The binder covers one continuous patch of the target, a DUF4031 domain-containing protein from Bacteroidota. The patch is built mostly from helices, with a strand and a loop along one edge. It is largely greasy and aromatic, but histidines and charged residues of both signs are scattered through it. The binder is a nanobody. Every structure and every outcome below comes out of a computer model, and none has been tested at the bench.

Target: MALVRFHWDFFGPDAVPTAEHFCRHVEEFCDREGITRPRTWTSAFPARCVATLECEEAHMRTVRDALRPKRAERIISP

Starting binder: DVQLQASGGGSVQAGGSLRLSCVASQNVDDFNMMGWYRQVPGSQRERVALILFEHIFYAGSVEGRFTISRDNAKNSIYLQMNNLKPEDSAVYYCRAIDERSYWGQGTQVTVSS

Backbone model:
Amino acid sequence: MALVRFHWDFFGPDAVPTAEHFCRHVEEFCDREGITRPRTWTSAFPARCVATLECEEAHMRTVRDALRPKRAERIISP
Amino acid sequence: DVQLQASGGGSVQAGGSLRLSCVASQNVDDFNMMGWYRQVPGSQRERVALILFEHIFYAGSVEGRFTISRDNAKNSIYLQMNNLKPEDSAVYYCRAIDERSYWGQGTQVTVSS
Repeated sequence: MALVRFHWDFFGPDAVPTAEHFCRHVEEFCDREGITRPRTWTSAFPARCVATLECEEAHMRTVRDALRPKRAERIISP
Repeated sequence: DVQLQASGGGSVQAGGSLRLSCVASQNVDDFNMMGWYRQVPGSQRERVALILFEHIFYAGSVEGRFTISRDNAKNSIYLQMNNLKPEDSAVYYCRAIDERSYWGQGTQVTVSS
């Protein structure tokens, strides 16, 4: 089953809490849109924090069009 | 840098209406999220209404009474608050988030019984 990951970048002194806040609203979006088993997380780096949504590839168009991620990649399970 | 100017607060009796405005210094389509938050003394700011790109979310306590909207031509978002209750009394803040988070100055809403 193919998964996709979507990423958004956040900068500045509030980058971490802003990315976490964004993830909570992405989860609410997924609930409303019927996207099942979404996974969200944040990854903190020295200059930015990245919010990530992982879900099934079937939802790629819905997420891309609605949430305008900066980057997306396919994840193929071994 | 982004500037946000909130206005429209005031005093009203319970059951009344107010409309808050937030004018941004740039196109409001540029933000991932924009919305309204409120804070009573001694509490943290809580989300009232949020636009995530084209999707709208409300706090349960205001759903059906408050409406958030966006006017791209005026670089603004609004919060129409109907059937106001004393528990809606708070300082209201607008917030915009692109790759950074920006807060406007607060505007006081006071609802008397």

Residues are numbered sequentially along each chain shown. On the target, the helices supply Thr18, His21, Phe22, His25, Val26, Glu28, Phe29, Arg32, Glu33, Ala66 and Leu67. The edge supplies Phe10, Phe11, Arg68 and Lys70.

In the modelled starting complex, the binder's CDR2 does much of the work. Leu50, Leu52 and Phe53 lie against His25, Phe22, Ala66 and Leu67, Glu54 pairs with Arg68, and Phe57 reaches Glu28, Phe29 and Arg32. From CDR1, Met33 meets Phe22 and His25. From CDR3, Ile97 meets Phe10 and Thr18, Glu99 pairs with Lys70, and Arg100 rests on Phe11. In the framework, Arg47 pairs with Glu28. Each trial edits the running best, which at first is this starting binder.

Q: Give me a call on p.Leu52Met with p.Phe53Leu, both in the binder's CDR2: keep, cut, or indifferent?

A: Cut; binding is predicted to worsen, and the starting binder stays the running best. Leu52 touches the target's Phe22, His25 and Leu67, while Met52 keeps only the last two. Phe53 touches Ala66, Leu67 and Arg68, and Leu53 loses Leu67. Binder Asn32 gains a hydrogen bond to the backbone of Leu67, but this doesn't rescue the pair. A likely reason is the loss of the aromatic ring at 53, though the trial can't separate the two edits.

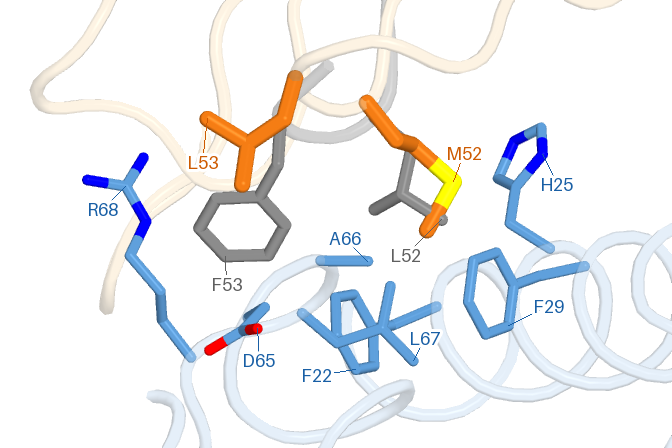
Close-up of p.Leu52Met and p.Phe53Leu near target Phe22, His25, Ala66, Leu67 and Arg68, with the old side chains gray, the new ones orange and the target's residues blue. Each close-up shows one of several predicted models, with close polar atoms joined by dashes; the text counts only contacts that most of the models share.

Q: Does p.Ile56Gln, also in CDR2, weaken the interaction between the binder and the target?

A: Yes, it is predicted to weaken the interaction, so the edit is dropped. Ile56 holds the target's Arg32 through a hydrogen bond from its own backbone, and Gln56 makes the same bond. The listed contacts are therefore identical before and after, and they don't explain the loss.

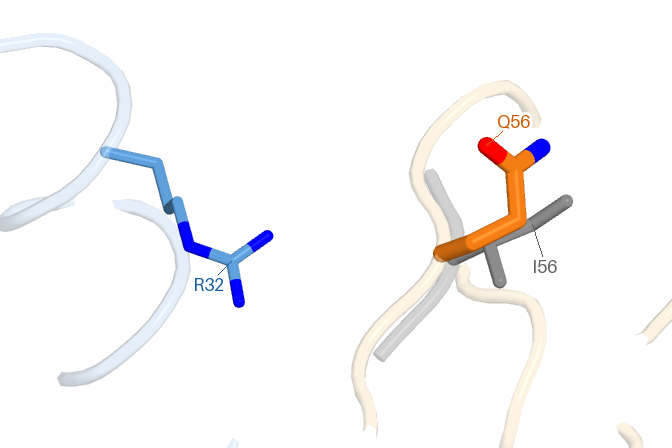
Close-up of p.Ile56Gln beside target Arg32.

Q: If you can, please tell me: with p.Phe53Val in CDR2 and p.Glu99Lys in CDR3, does the binder become less sticky toward the target?

A: Yes, less sticky, by the model's reckoning, and the running best is unchanged. Val53 still reaches Ala66, Leu67 and Arg68. Lys99 keeps its backbone hydrogen bond and its contact with the target's Phe11, but the salt bridge from Glu99 to Lys70 is gone. The probable trouble is charge: a lysine now faces a lysine. Even so, Val53 may share the blame.

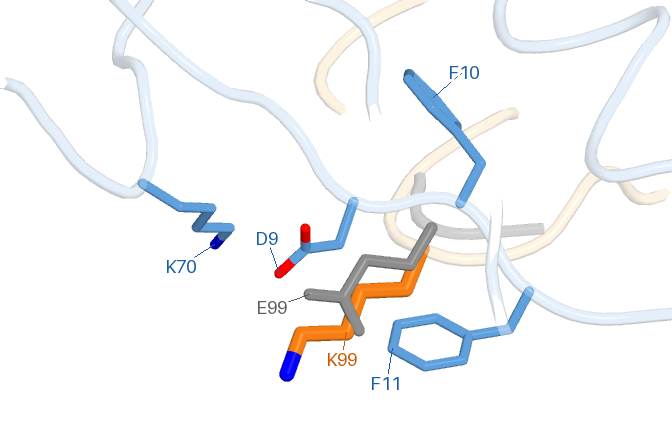
Close-up of p.Glu99Lys near target Asp9, Phe10, Phe11 and Lys70.

Q: Is this binder improved by p.Leu50Phe together with p.Leu52Thr, two edits in CDR2?

A: It appears not; binding is expected to worsen, and neither edit is carried forward. Phe50 keeps His25 and adds His21. Thr52, however, has only a faint touch on His25 and Leu67 and loses Phe22, all of which Leu52 met. Nearby, binder Phe57 shifts from Phe29 and Arg32 toward His25. Threonine is smaller and more polar than leucine, which probably suits this greasy spot poorly, but the effect of Phe50 alone stays unknown.

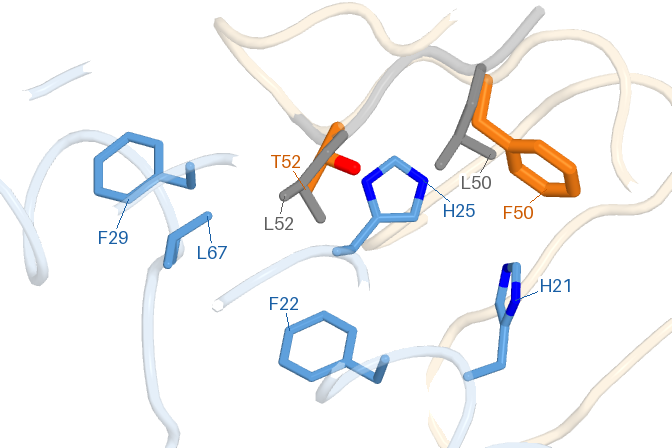
Close-up of p.Leu50Phe and p.Leu52Thr near target His21, Phe22, His25, Phe29 and Leu67.

Q: Could you be kind and say whether after p.Ile56Pro in CDR2 and p.Arg100Ser in CDR3 the binder attaches to the target better than before?

A: No, it is predicted to attach less well, and the starting binder remains the running best. Pro56 keeps the backbone hydrogen bond to Arg32. Arg100 lies against the target's Phe11, whereas Ser100 hardly reaches it, probably because serine is so much shorter. Binder Asp29 picks up a salt bridge and a hydrogen bond with Arg68, yet the pair still loses.

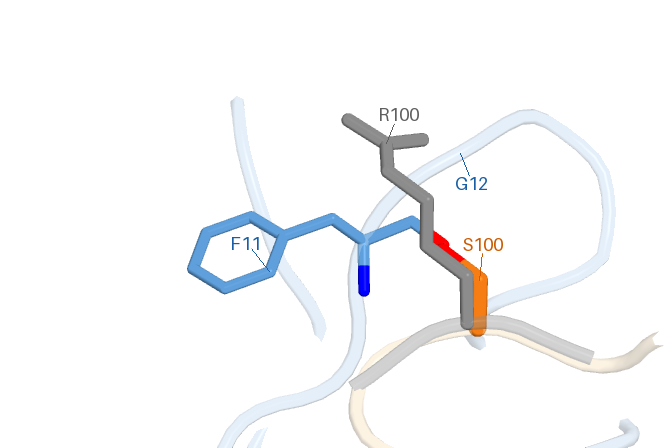
Close-up of p.Arg100Ser near target Phe11 and Gly12.

Q: Give me a call on p.Met33Val in CDR1 with p.Phe53Ile in CDR2: keep, cut, or indifferent?

A: Cut; binding is predicted to worsen by a wide margin. The model no longer settles on one way for the binder to sit, so there are no new contacts to trust. At stake are Met33's contacts with Phe22 and His25, and Phe53's with Ala66, Leu67 and Arg68. Ile53 is greasy but has no aromatic ring, a plausible part of the problem; the share due to Val33 can't be told.

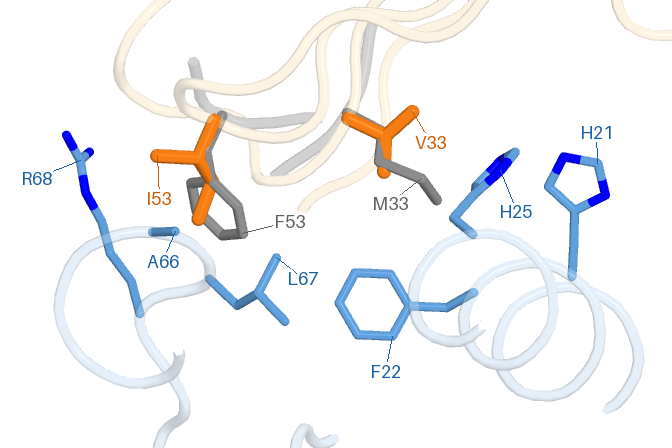
Close-up of p.Met33Val and p.Phe53Ile near target His21, Phe22, His25, Ala66, Leu67 and Arg68.

Q: Does p.Ile97Glu, in CDR3, weaken the interaction between the binder and the target?

A: Yes, it is predicted to weaken it greatly, and the edit is discarded. Ile97 sits against the target's Phe10 and Thr18. With Glu97 the model finds no dependable placement for the binder. This edit stands alone, so the loss belongs to it, and the likely cause is a negative charge put where a greasy side chain met an aromatic ring.

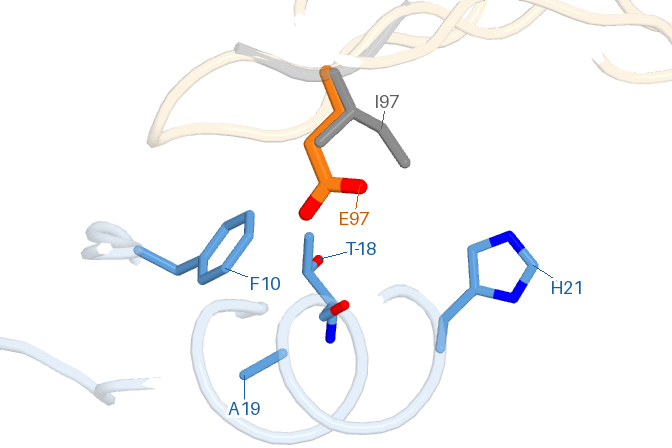
Close-up of p.Ile97Glu, laid onto the earlier design's pose, near target Phe10, Thr18, Ala19 and His21.

Q: If you can, please tell me: with the p.Leu52Phe variant, does the binder become less sticky toward the target?

A: No, it is predicted to become stickier, and the binder with Phe52 is the new running best. Leu52 meets Phe22, His25 and Leu67; Phe52 keeps all three and adds Val26. Around it, binder Met33 gains His21 and Phe53 gains Phe22, while Phe57 gives up Phe29. The larger, aromatic side chain probably covers more of this greasy surface, and no second edit clouds the credit.

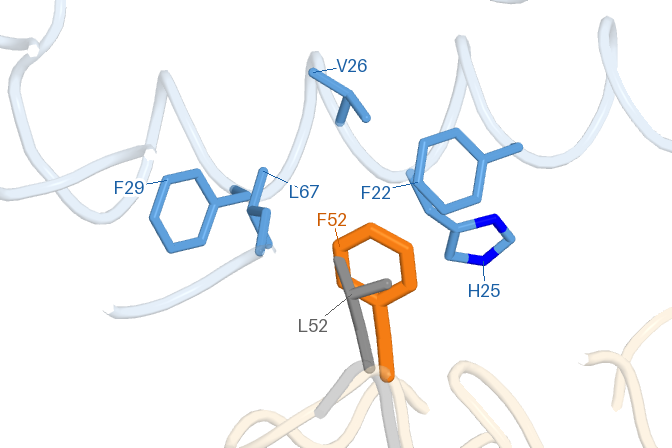
Close-up of p.Leu52Phe near target Phe22, His25, Val26, Phe29 and Leu67.

Q: Is this binder improved by p.Leu50Gly with p.Phe53Tyr, both in CDR2?

A: It appears not; binding is expected to worsen badly, and the binder with Phe52 stays the running best. Leu50 touches His25, and Phe53 touches Phe22, Ala66, Leu67 and Arg68. With both edits in place, the model can't position the binder reliably. Glycine has no side chain to offer His25, which may explain part of the loss. Tyr53 keeps the ring but adds a polar hydroxyl, and its own effect isn't isolated.

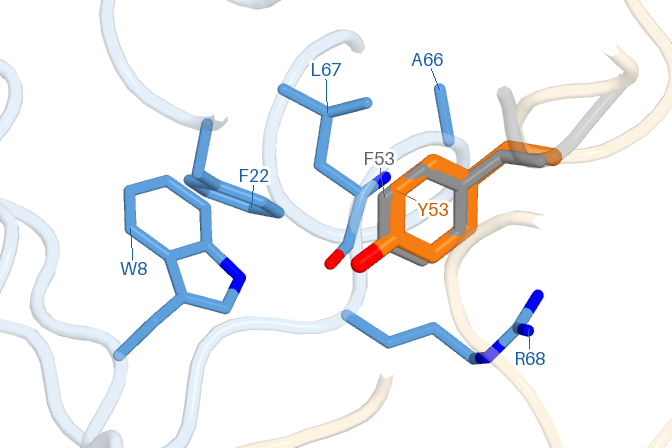
Close-up of p.Phe53Tyr, laid onto the earlier design's pose, near target Trp8, Phe22, Ala66, Leu67 and Arg68.

Q: Could you be kind and say whether after p.Phe52Asn in CDR2 and p.Asp98Val in CDR3 the binder attaches to the target better than before?

A: No, it is predicted to attach far less well, so both edits are left behind. Phe52 covers Phe22, His25, Val26 and Leu67, whereas Asp98 has only a glancing contact with the target's Phe10. The edited binder has no trustworthy placement. Asparagine is small and polar, a poor likely match for what Phe52 was touching, although Val98 can't be cleared.

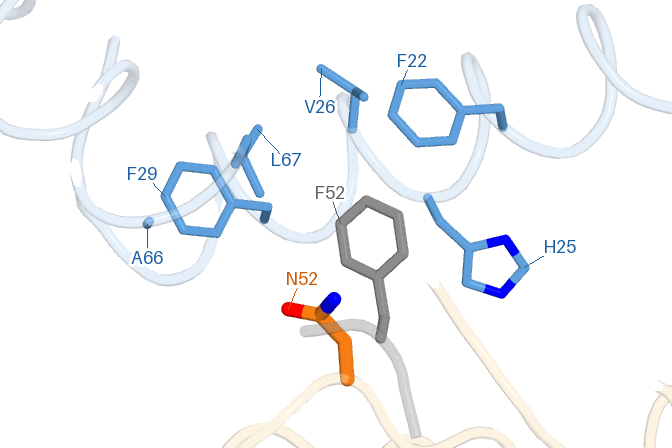
Close-up of p.Phe52Asn, laid onto the earlier design's pose, near target Phe22, His25, Val26, Phe29, Ala66 and Leu67.

Q: Give me a call on p.Ile56Trp in CDR2 with p.Arg100Gln in CDR3: keep, cut, or indifferent?

A: Cut; binding is predicted to worsen, and the running best holds. Trp56 makes the same backbone hydrogen bond to Arg32 as Ile56, and Gln100 still lies against Phe11 as Arg100 did. The contacts look alike before and after, so they offer no explanation, and the two edits can't be told apart.

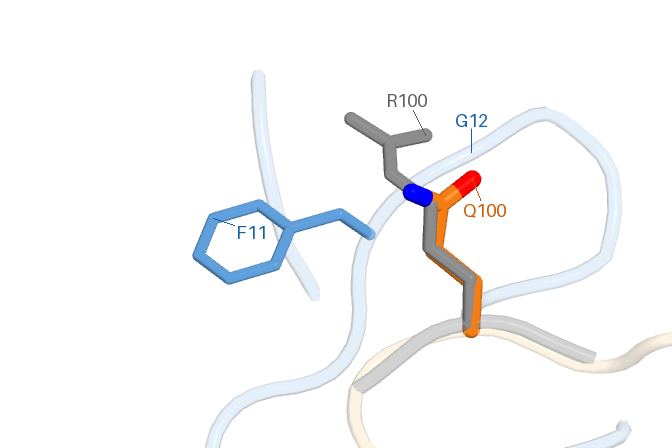
Close-up of p.Arg100Gln near target Phe11 and Gly12.

Q: Does the pair p.Asp29Ser in CDR1 and p.Asp98Asn in CDR3 weaken the interaction between the binder and the target?

A: No, the interaction is predicted to tighten, and the binder with Ser29, Phe52 and Asn98 becomes the running best. The contacts hardly show why. Position 29 has no lasting contact with the target before or after, and position 98 only grazes Phe10 either way. Met33 even lets go of His21. Both edits remove a negative charge, but nothing here shows that this is the cause, or which edit matters.

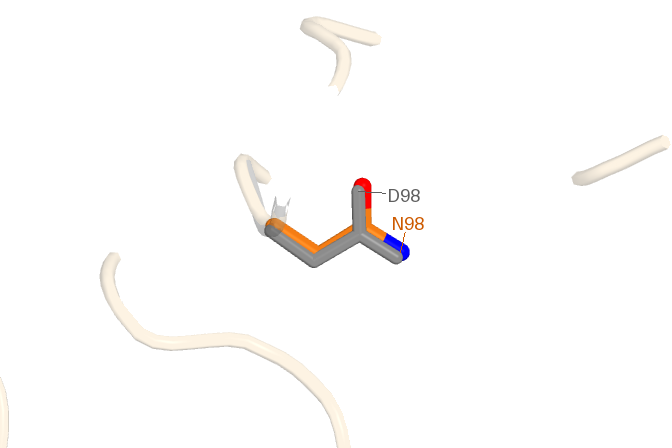
Close-up of p.Asp98Asn, with no target residue near enough to be drawn.

Q: If you can, please tell me: with p.Ile97Asn and p.Ser101Asn, both in CDR3, does the binder become less sticky toward the target?

A: Yes, much less sticky, according to the model, and neither edit is kept. Ile97 rests on Phe10 and Thr18, and Ser101 also touches Thr18. Once both are asparagine, the binder's placement can't be trusted. A polar side chain at 97 probably suits Phe10 badly, but Asn101 may contribute too.

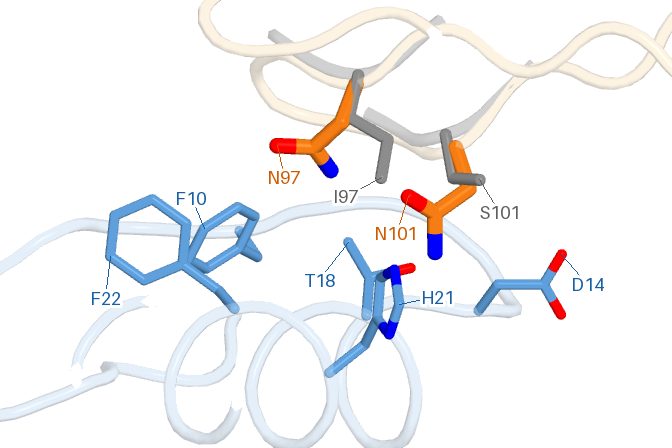
Close-up of p.Ile97Asn and p.Ser101Asn, laid onto the earlier design's pose, near target Phe10, Asp14, Thr18, His21 and Phe22.

Q: Is this binder improved by p.Phe52Leu in CDR2 with p.Asn98Ser in CDR3?

A: It appears not; binding is expected to worsen greatly, and the running best keeps Phe52 and Asn98. In the running best Phe52 touches Phe22, His25, Val26, Phe29 and Leu67. Leu52 loses Val26 and Phe29, and neighboring Phe53 loses Phe22. Ser98 grazes Phe10 just as Asn98 did. Leucine's smaller, non-aromatic side chain likely accounts for some of the drop, though Ser98 came along with it.

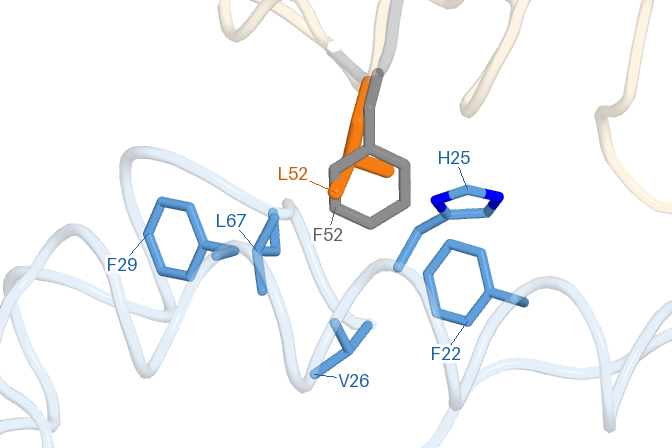
Close-up of p.Phe52Leu near target Phe22, His25, Val26, Phe29 and Leu67.

Q: Could you be kind and say whether after p.Ile56Val in CDR2 and p.Asn98Ser in CDR3 the binder attaches to the target better than before?

A: No, it is predicted to attach less well, and both edits are dropped. Val56 keeps the backbone hydrogen bond to Arg32, and Ser98 keeps the light touch on Phe10. The model even adds contacts: Met33 reaches His21, and binder Arg95 hydrogen-bonds to Thr18. The contacts therefore don't account for the loss.

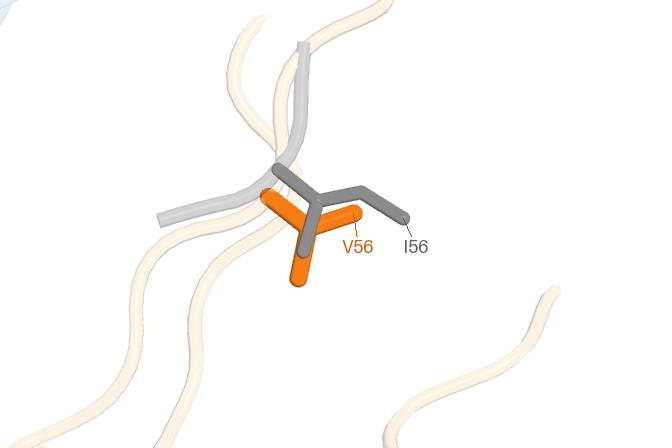
Close-up of p.Ile56Val, with no target residue near enough to be drawn.

Q: Give me a call on p.Phe57Val in CDR2 with p.Arg100Leu in CDR3: keep, cut, or indifferent?

A: Cut; binding is predicted to worsen, and the running best stands. Phe57 lies against Glu28 and Arg32, but Val57 only skims them, probably because it is smaller. Leu100 still covers Phe11. Elsewhere, Ile56 loses its backbone hydrogen bond to Arg32 and Ser101 leaves Thr18, while Met33, His55 and Arg95 gain contacts. Which edit costs more can't be said.

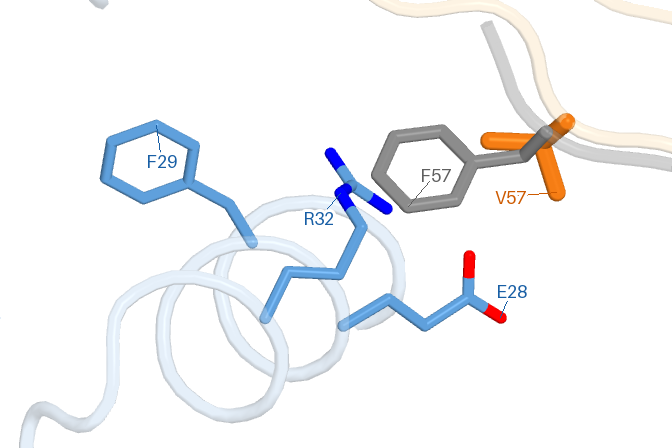
Close-up of p.Phe57Val near target Glu28, Phe29 and Arg32.

Q: Does the pair p.Met33Leu in CDR1 and p.Glu54Arg in CDR2 weaken the interaction between the binder and the target?

A: No, the interaction is predicted to tighten, and both edits enter the running best. Leu33 keeps His25 but gives up Phe22, which binder Asn32 now touches. Glu54 has no lasting contact in the previous running best; Arg54 forms a salt bridge with the target's Glu33 and lies against Ala66. That pairing of opposite charges is the likeliest source of the gain, but the edits weren't tried apart. Phe57 does lose Glu28 and Arg32.

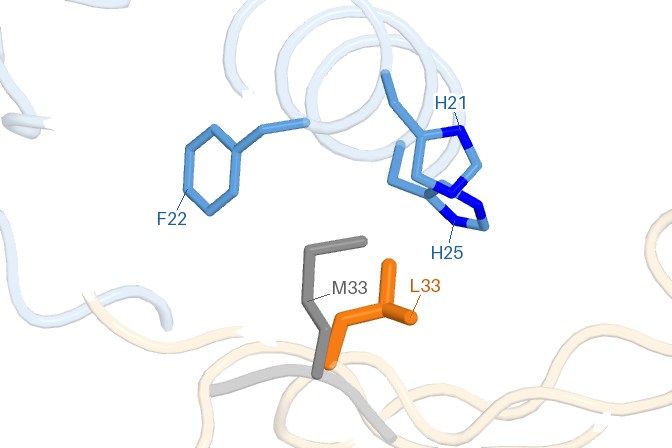
Close-up of p.Met33Leu near target His21, Phe22 and His25.

Q: If you can, please tell me: with p.Phe31Lys in CDR1 and p.Ile56Trp in CDR2, does the binder become less sticky toward the target?

A: Yes, far less sticky, the model predicts, so the running best is unchanged. Phe31 only skims the target's Arg68, and Ile56 has its backbone hydrogen bond to Arg32. With both edits the model gives no placement worth reading. Lys31 would bring a positive charge toward Arg68, which is also positive, a plausible but unproven cause beside Trp56.

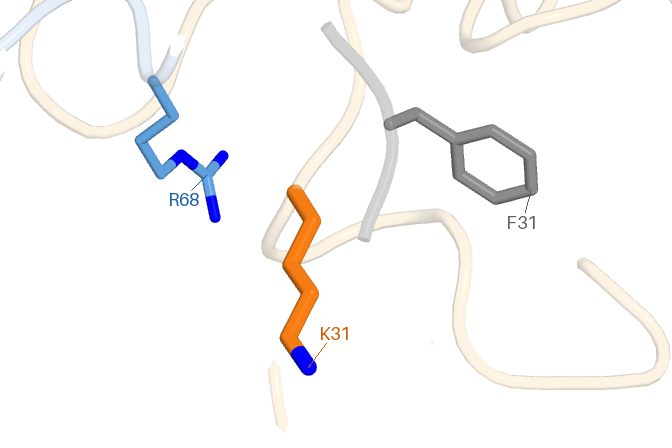
Close-up of p.Phe31Lys, laid onto the earlier design's pose, near target Arg68.

Q: Is this binder improved by p.Leu33Ser in CDR1 with p.Phe53Ile in CDR2?

A: It appears not; binding is expected to worsen severely, and neither edit is kept. Leu33 rests on His25, and Ser33 has no lasting contact. Phe53 touches Phe22, Ala66, Leu67 and Arg68, while Ile53 keeps only Ala66 and Leu67. Arg47 also comes away from the side chains of His21 and His25, and Arg54 from Ala66. Serine is small and polar, so it probably can't replace leucine here, but the blame is shared with Ile53.

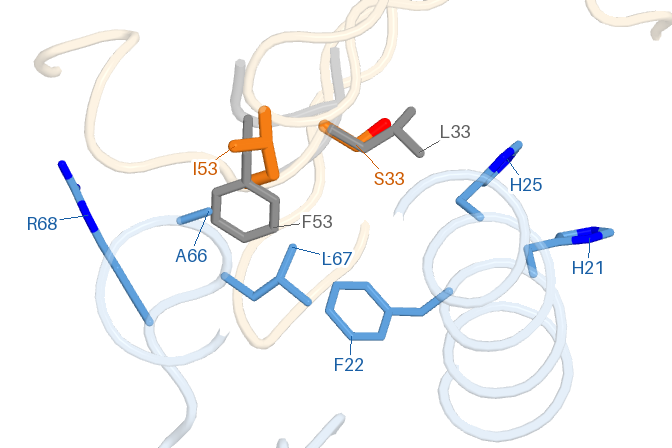
Close-up of p.Leu33Ser and p.Phe53Ile near target His21, Phe22, His25, Ala66, Leu67 and Arg68.

The overall best is therefore the binder with Ser29, Leu33, Phe52, Arg54 and Asn98, predicted to bind far better than the starting one.

Final binder: DVQLQASGGGSVQAGGSLRLSCVASQNVSDFNLMGWYRQVPGSQRERVALIFFRHIFYAGSVEGRFTISRDNAKNSIYLQMNNLKPEDSAVYYCRAINERSYWGQGTQVTVSS

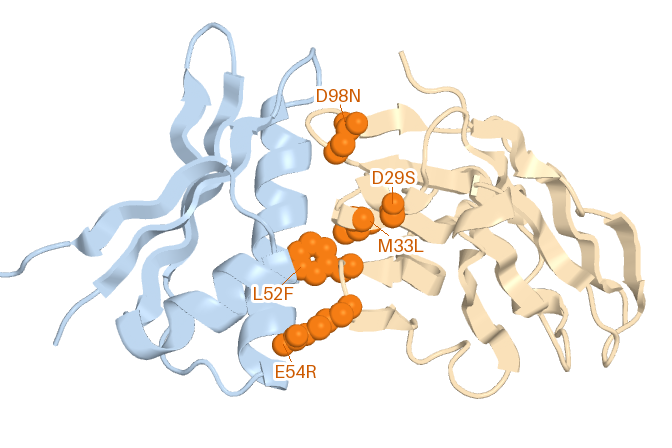
The whole final complex, with the target pale blue, the binder pale orange and the side chains that differ from the start shown as orange spheres.

What does this target want from a binder? The predictions favor a greasy, aromatic center in CDR2. Position 52 is the clearest case: phenylalanine beats leucine when changed alone, and methionine, threonine and asparagine all sit in losing pairs. Phenylalanine is also the safest choice at 53, where leucine, valine, isoleucine and tyrosine all lose, though always beside another edit. Keeping leucine at 50 and phenylalanine at 57 is favored too, on thinner evidence.

At 33, the predictions favor a greasy side chain as long as methionine or leucine; valine and serine both fall in pairs that lose heavily. At 97, isoleucine should stay against Phe10 and Thr18: glutamate fails alone, and asparagine fails in a pair.

Charge should be matched to the target's own. Glutamate at 99 suits Lys70, arginine at 54 appears to suit Glu33, and Arg47 pairs with Glu28. Lysine is best avoided at 99, and probably at 31, near Arg68. Arginine at 100 is worth keeping over Phe11, since serine, glutamine and leucine all appear in losing pairs.

Two points rest on outcomes alone. Isoleucine at 56 outdoes every replacement tried, although its backbone bond to Arg32 usually survives the change. Serine at 29 and asparagine at 98 help as a pair, for reasons the contacts don't reveal.